The target was the polar-differentiation response regulator DivK from Herbaspirillum.

Target sequence: MDSLPARSGGAGKEDENVASKGKDKTVLVVEDHEDSRELLCEILEHSGLSVIAAANGIEAIERMQSQVPSVVLTDMSMPRMDGIELARYIKSHDRYGHIPVALISANLPAASAHFPEISAFLLKPCSVDHLLSTVAQLLR

Starting binder: PDEEKVEEVLDYLSKGKDEEFLIKYKDDPLYRRIFRILKSGMEYISLPYLLKEKDLIIFVVLKRINR

Co-folded model of the target and the binder:
Amino acid sequence: MDSLPARSGGAGKEDENVASKGKDKTVLVVEDHEDSRELLCEILEHSGLSVIAAANGIEAIERMQSQVPSVVLTDMSMPRMDGIELARYIKSHDRYGHIPVALISANLPAASAHFPEISAFLLKPCSVDHLLSTVAQLLR
Amino acid sequence: PDEEKVEEVLDYLSKGKDEEFLIKYKDDPLYRRIFRILKSGMEYISLPYLLKEKDLIIFVVLKRINR
Repeated sequence: MDSLPARSGGAGKEDENVASKGKDKTVLVVEDHEDSRELLCEILEHSGLSVIAAANGIEAIERMQSQVPSVVLTDMSMPRMDGIELARYIKSHDRYGHIPVALISANLPAASAHFPEISAFLLKPCSVDHLLSTVAQLLR
Repeated sequence: PDEEKVEEVLDYLSKGKDEEFLIKYKDDPLYRRIFRILKSGMEYISLPYLLKEKDLIIFVVLKRINR
């Protein structure tokens, strides 16, 4: 009896509290291609989520300083700072380490690779339902 | 209006007639912009699922082209 029943439940207690009070869960979308980035944002916004966007990992960090997201969706392949490097920054940070990170990639990671910083993996292309269900799961 | 245009582009894509589309609409910037948006979206959402969620995709594309 230590917490409210989680609606969609985030990974941490702070995510559950935000979901219960504000209803506004914020997803940070990190994708360097403008058309792809905007499509993802519109799909997520249409489903009722609040979305902020960044074109690369450095901009993502800047966005997080202004508004702390509940989930980060990042593309794997990005110039300068790839999605794994971004996830490592987030997980190592005192303020952001609780934020789940989903990695979107055209390729499966090597079987020998371990990415404890990644909370979910999305193989693209995928279905709208799979994209939305993954985000919803991470927002629990 | 523009909704029907998005649907038409989706139809060309569903039939694999990309080249035929680009020839037919080579001078129509709206049709070509719709095509570019949908092709970019296919990077993330596979074409069978774009077609399954057609009403959502049309809405998203219309919102994108109207800025």

All structures and binding effects described here were computed rather than measured.

## Mutant 1: E43K/Y49F

Judged against the starting design, E43K/Y49F conferred essentially no change in predicted binding. In binder helix 3, E43 had hydrogen-bonded to target S36, whereas lysine only grazed that area. In helix 4, F49 lay against target S127 just as tyrosine had. Neither the hydrogen bond nor the tyrosine hydroxyl seemed essential, and the starting sequence remained the working design.

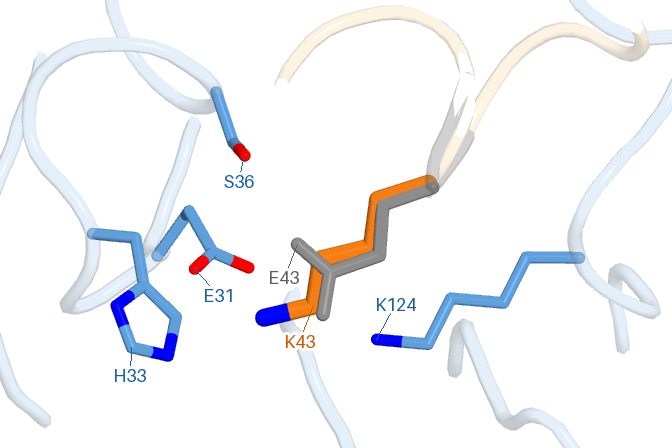
E43K near target E31, H33, S36 and K124, with the old side chain gray, the new one orange and target residues blue. Each close-up shows one of several predicted models, with close polar atoms joined by dashes; some don't hold up in repeat predictions, and the text doesn't count them.

## Mutant 2: Y44R

For Y44R, the model expected binding to fall. Y44, in binder helix 3, had hydrogen-bonded to target E31 and nestled against target S36, L40, I104 and K124, while its backbone paired with that of target C126. Arginine gave no reliable pose and was dropped. Although it could in principle pair with E31, its charge may have suited this partly hydrophobic pocket poorly.

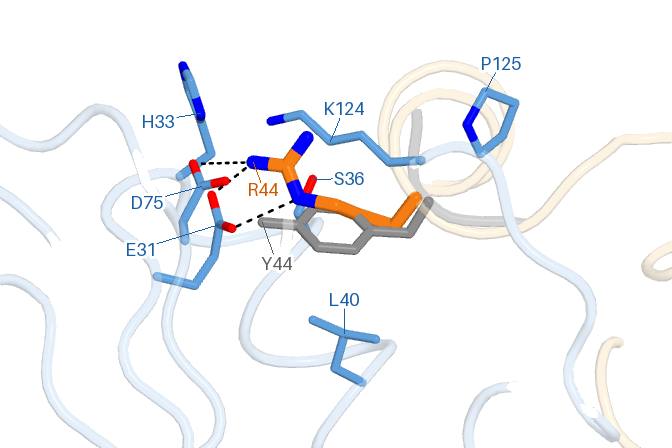
Y44R among target E31, S36, L40 and K124.

## Mutant 3: Y44R/R64E

Once Y44R/R64E was in the sequence, predicted affinity was lower. In binder helix 4, R64 had formed salt bridges with target D35 and E38, which might repel a glutamate. The complex could not be modelled confidently, however, and Y44R was already harmful alone, so R64E's share was unknown. Neither mutation was kept.

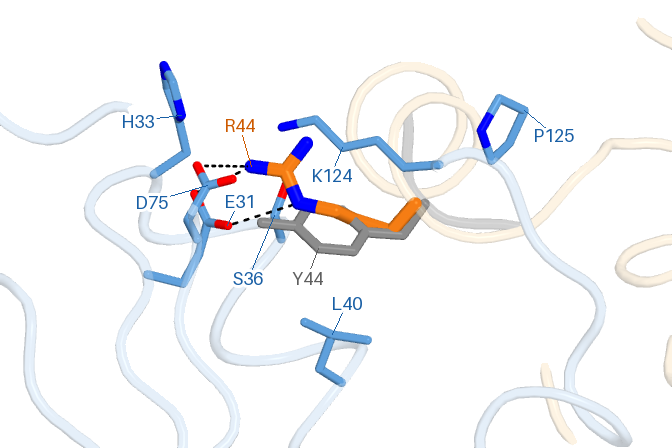
Y44R in the double mutant, with target E31, S36, L40 and K124.

## Mutant 4: R36D/V60L

Carrying R36D/V60L, the binder was predicted to be about as strong as the working design. Binder position 36, in helix 3, only brushed target D35 with either residue. In helix 4, V60 had touched target L39, E42 and I43, and the longer leucine lost L39. Binder R33 gained a salt bridge to target D35, while contacts with target C126 and V128 thinned. The gains and losses may have cancelled, and the pair was set aside.

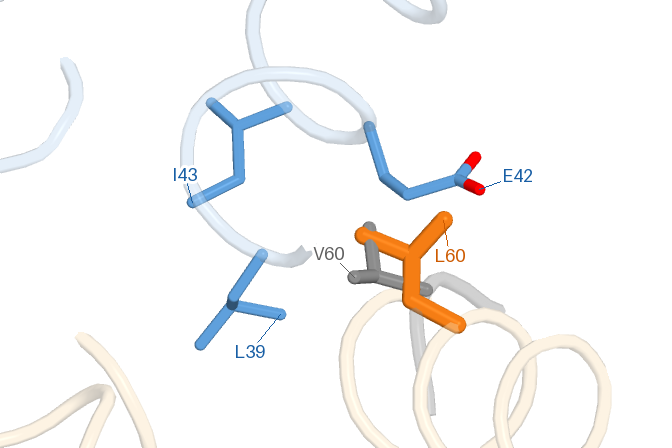
V60L beside target L39, E42 and I43.

## Mutant 5: S46P

With S46P made, the binder was expected to bind better. S46, in the binder loop between helices 3 and 4, had touched target P125 and shared a backbone hydrogen bond with target C126. Proline, which has no backbone NH, lost that bond but rested against both residues. Its ring may also have stiffened the loop in a useful shape. Farther off, binder R67 gained a salt bridge to target E38. S46P entered the working design.

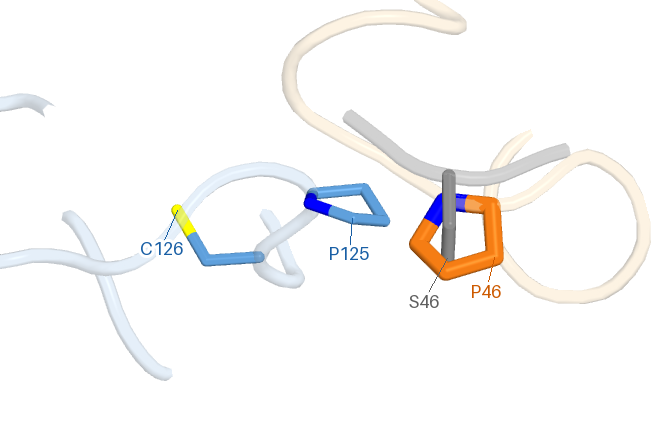
S46P beside target P125 and C126.

## Mutant 6: Y44I/F59E

Judged against the working design, Y44I/F59E greatly diminished predicted binding. The binder lost two aromatic rings: Y44 from the pocket by target E31, and F59, in helix 4, from against target H46. With no trustworthy pose and two simultaneous changes, this mutant could not show which loss mattered. Both mutations were discarded.

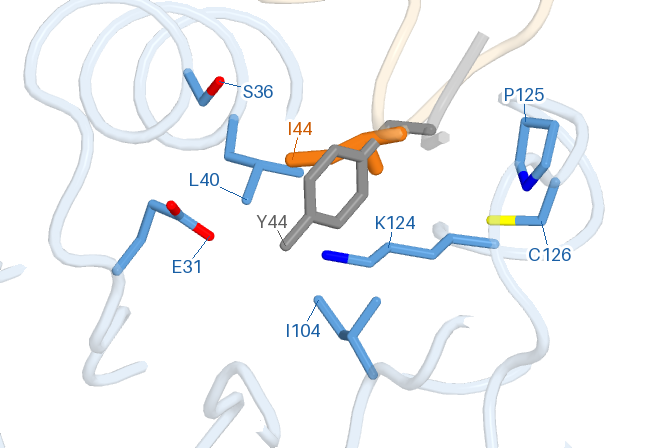
Y44I in the double mutant, among target E31, L40, I104 and K124.

## Mutant 7: Y44I

For Y44I alone, the model expected binding to fall sharply. No dependable pose emerged, but isoleucine has neither tyrosine's reach nor its hydroxyl, so this version of the binder probably relied on those pocket contacts. Y44I was enough to account for the previous loss, leaving F59E's effect open. The working design was unchanged.

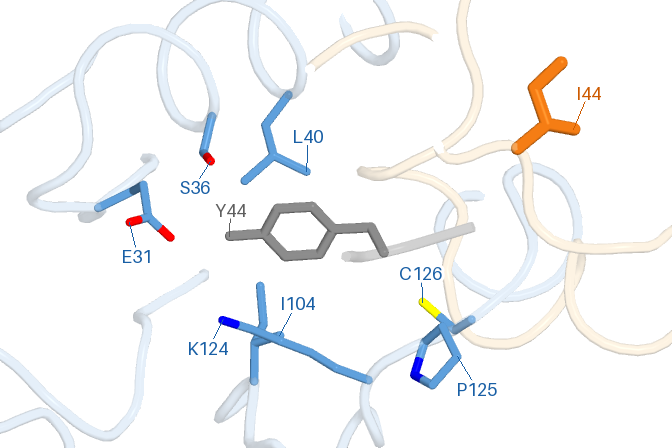
Y44I laid onto the earlier design's pose, with target E31, L40, I104 and K124.

## Mutant 8: Y49N/R64I

Once Y49N/R64I was in place, computed affinity was higher. Binder N49 still touched target S127. Binder I64 gave up arginine's salt bridge to target E38 and hydrogen bond to the target D35 backbone, but reached target L39 while staying against E38 and E42. Binder S40 also gained hydrogen bonds to target S36. Covering a leucine may have been worth more than an exposed ion pair, though this mutant did not separate the two mutations. Both were carried forward.

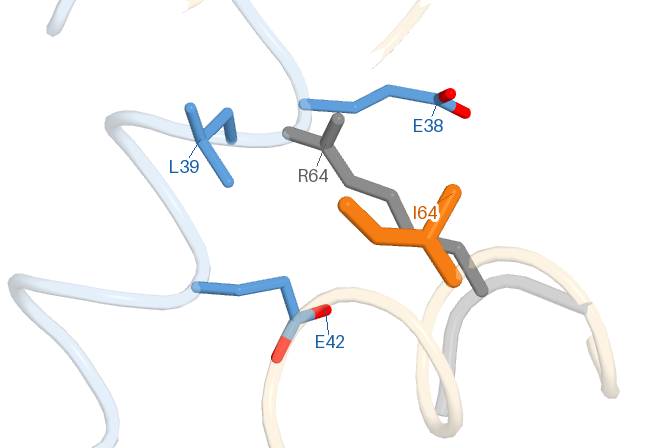
R64I with target E38, L39 and E42, the old binder laid onto the new pose.

## Mutant 9: Y44I

Carrying Y44I, the binder was now predicted to be stronger than the working design. I44 lost tyrosine's pocket contacts and kept only the backbone hydrogen bond to target C126, while binder N49 gained a hydrogen bond to the backbone of target V128.

The same mutation had been very damaging before Y49N/R64I. Perhaps that pair let the binder settle differently, making a smaller residue at 44 an advantage. A mutation's effect can depend strongly on the rest of the sequence. Y44I was adopted.

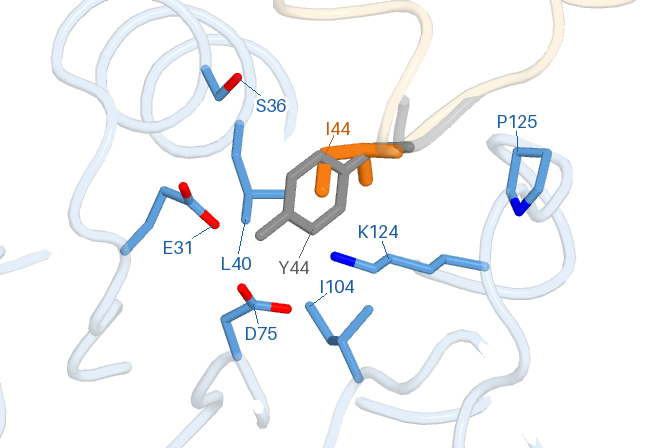
Y44I among target E31, S36, L40, I104 and K124.

## Mutant 10: R67Y

With R67Y made, the binder was expected to bind worse. Its C-terminal R67 had formed salt bridges with target E38 and E42, whereas tyrosine found no lasting contact. A long, positive side chain apparently suited these acids better, and arginine stayed.

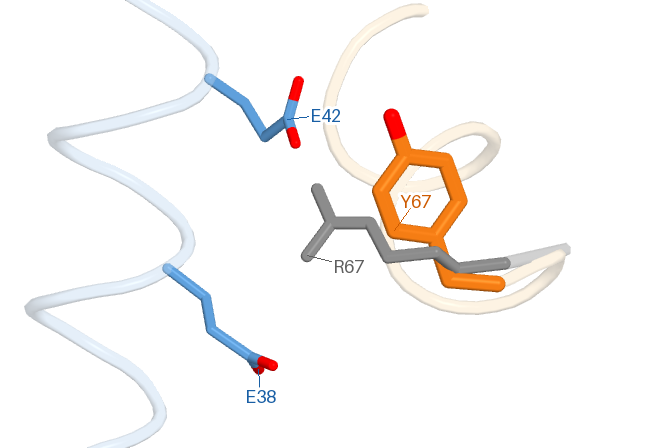
R67Y near target E38 and E42.

## Mutant 11: L56N

Judged against the working design, L56N conferred much weaker predicted binding. L56, in binder helix 4, had leaned on target H46. Asparagine kept that contact and added a hydrogen bond, and binder I57 and V60 gained contacts too, so the contacts did not explain the loss. One possibility was the cost of stripping water from an amide where leucine had sat. L56 was retained.

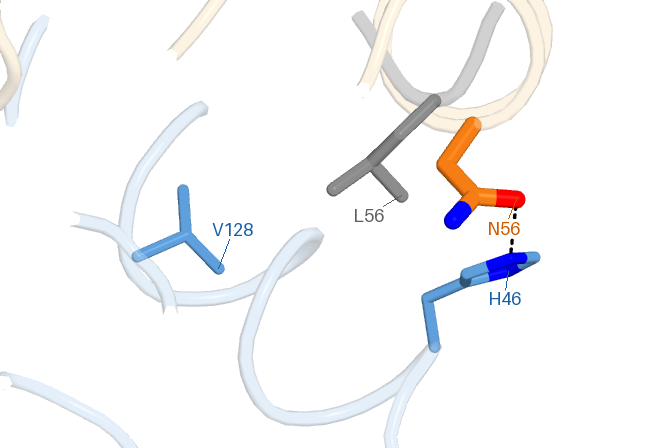
L56N beside target H46 and V128.

## Mutant 12: I64R

For I64R, the model expected binding to fall steeply. Binder I64 had fitted against target E38, L39 and E42, and restoring arginine left no credible pose. This reversal isolated position 64 and suggested that, in this sequence, compact hydrophobic packing mattered more than matching the nearby charges. I64 stayed.

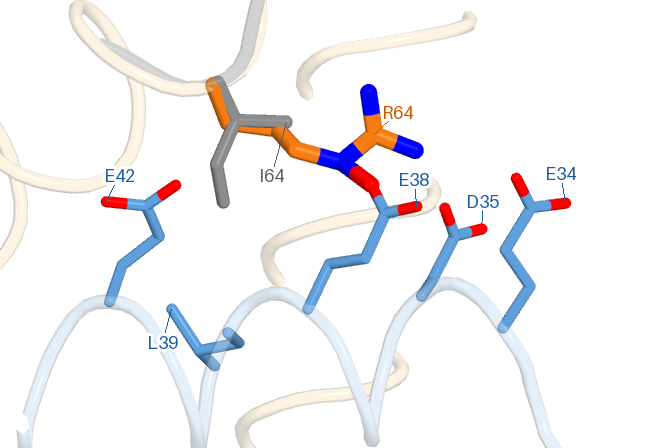
I64R near target D35, E38, L39 and E42.

## Mutant 13: I44Y/I64R

Once I44Y/I64R was introduced, predicted affinity was far lower. Both binder positions had returned to their starting residues, yet tyrosine did not rescue the loss of I64, and the binder could not be placed reliably. The sequence differed from mutant 5 only by Y49N, hinting that asparagine was no benefit without the isoleucines. Neither reversal was kept.

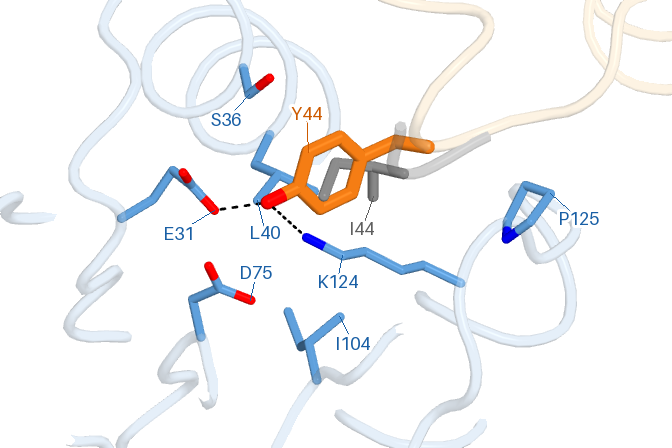
I44Y among target E31, S36, L40, I104 and K124.

## Mutant 14: S40R/L56Y

Carrying S40R/L56Y, the binder was predicted to be much weaker than the working design. S40, in binder helix 3, had sat against target D35 and hydrogen-bonded to target S36, while binder L56 had met target H46. Either larger residue could have crowded the interface, but the pose was too uncertain to tell. Both were rejected.

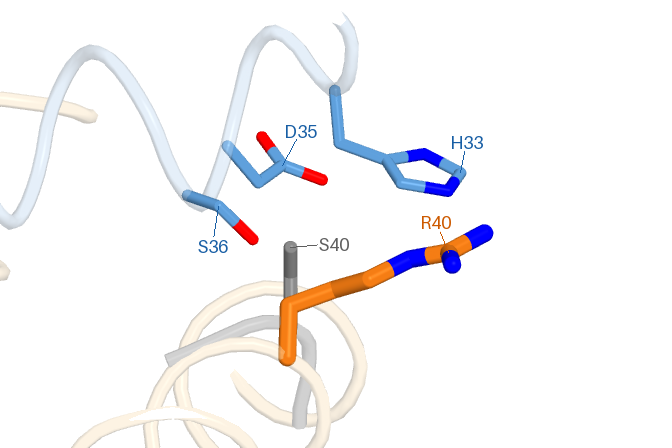
S40R near target H33, D35 and S36.

## Mutant 15: E43N/F59E

With E43N/F59E made, the binder was expected to bind better. Binder position 43 only skimmed target K124 and P125, before and after. Binder E59 kept phenylalanine's contact with target H46 and added a hydrogen bond to it, a natural pairing of carboxylate and histidine. The gain came despite lost salt bridges from binder K63 to target E42 and from binder R67 to target E38. The new bond was a plausible cause, but neither mutation was tested alone. Both joined the working design.

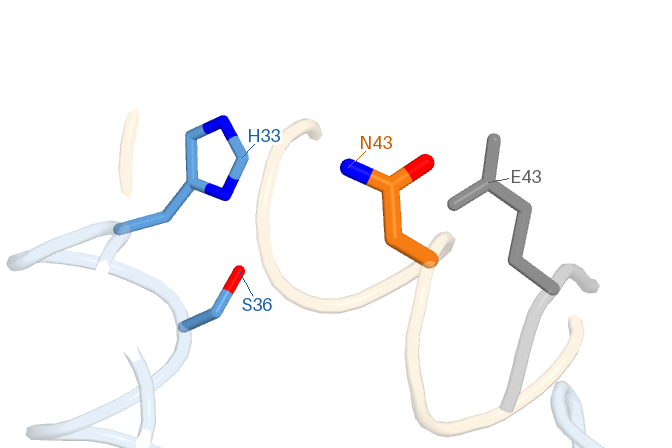
E43N near target H33 and S36.

## Mutant 16: S40A

Judged against the working design, S40A left predicted binding about the same. Alanine lost serine's side-chain hydrogen bonds to target S36 but kept the backbone bond and the contact with target D35. Binder I44 gained a contact with target S36, and binder I37 lost one with target L39. Small size may have mattered more here than the hydroxyl. S40 remained.

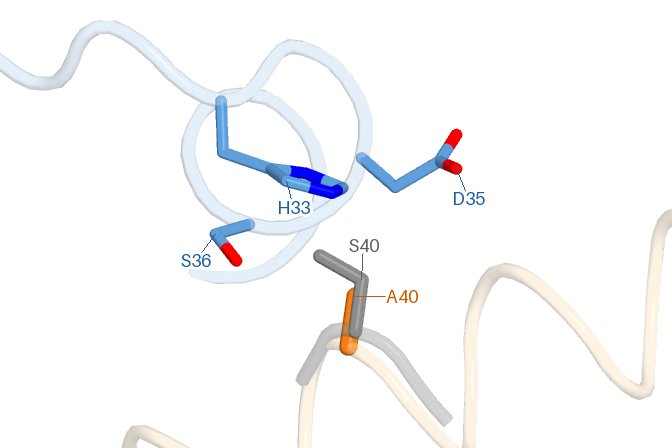
S40A near target H33, D35 and S36.

## The final design and what DivK wants

The best design was mutant 15, which carried E43N/Y44I/S46P/Y49N/F59E/R64I. It was predicted to bind far better than the start, with a confidently modelled interface.

Final binder: PDEEKVEEVLDYLSKGKDEEFLIKYKDDPLYRRIFRILKSGMNIIPLPNLLKEKDLIIEVVLKIINR

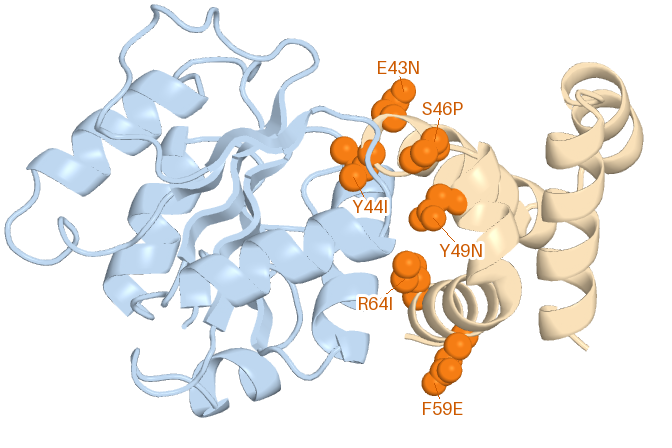
The final complex, with the target pale blue, the binder pale orange and side chains that differ from the start as orange spheres.

The predictions favored a binder that engaged two neighboring surfaces. Along the target helix from D35 to H46, they favored aliphatic side chains at binder L56, V60 and especially I64, with a small serine or alanine at 40. Charged residues flanked this core: binder R67 paired with target E42, and binder E59, favored together with N43, hydrogen-bonded to target H46.

Along target P125 to V128, they favored proline at binder 46, with hydrogen bonds to the target backbone from binder N49 and the backbone of position 44. Isoleucine was preferred at 44 only with N49 and I64 present, and tyrosine did better before that.

The changes to avoid, by these predictions, were asparagine at binder 56, tyrosine at 67, enlarging 40 and 56 together, arginine at 44, and a return to arginine at 64, however inviting the nearby target acids looked.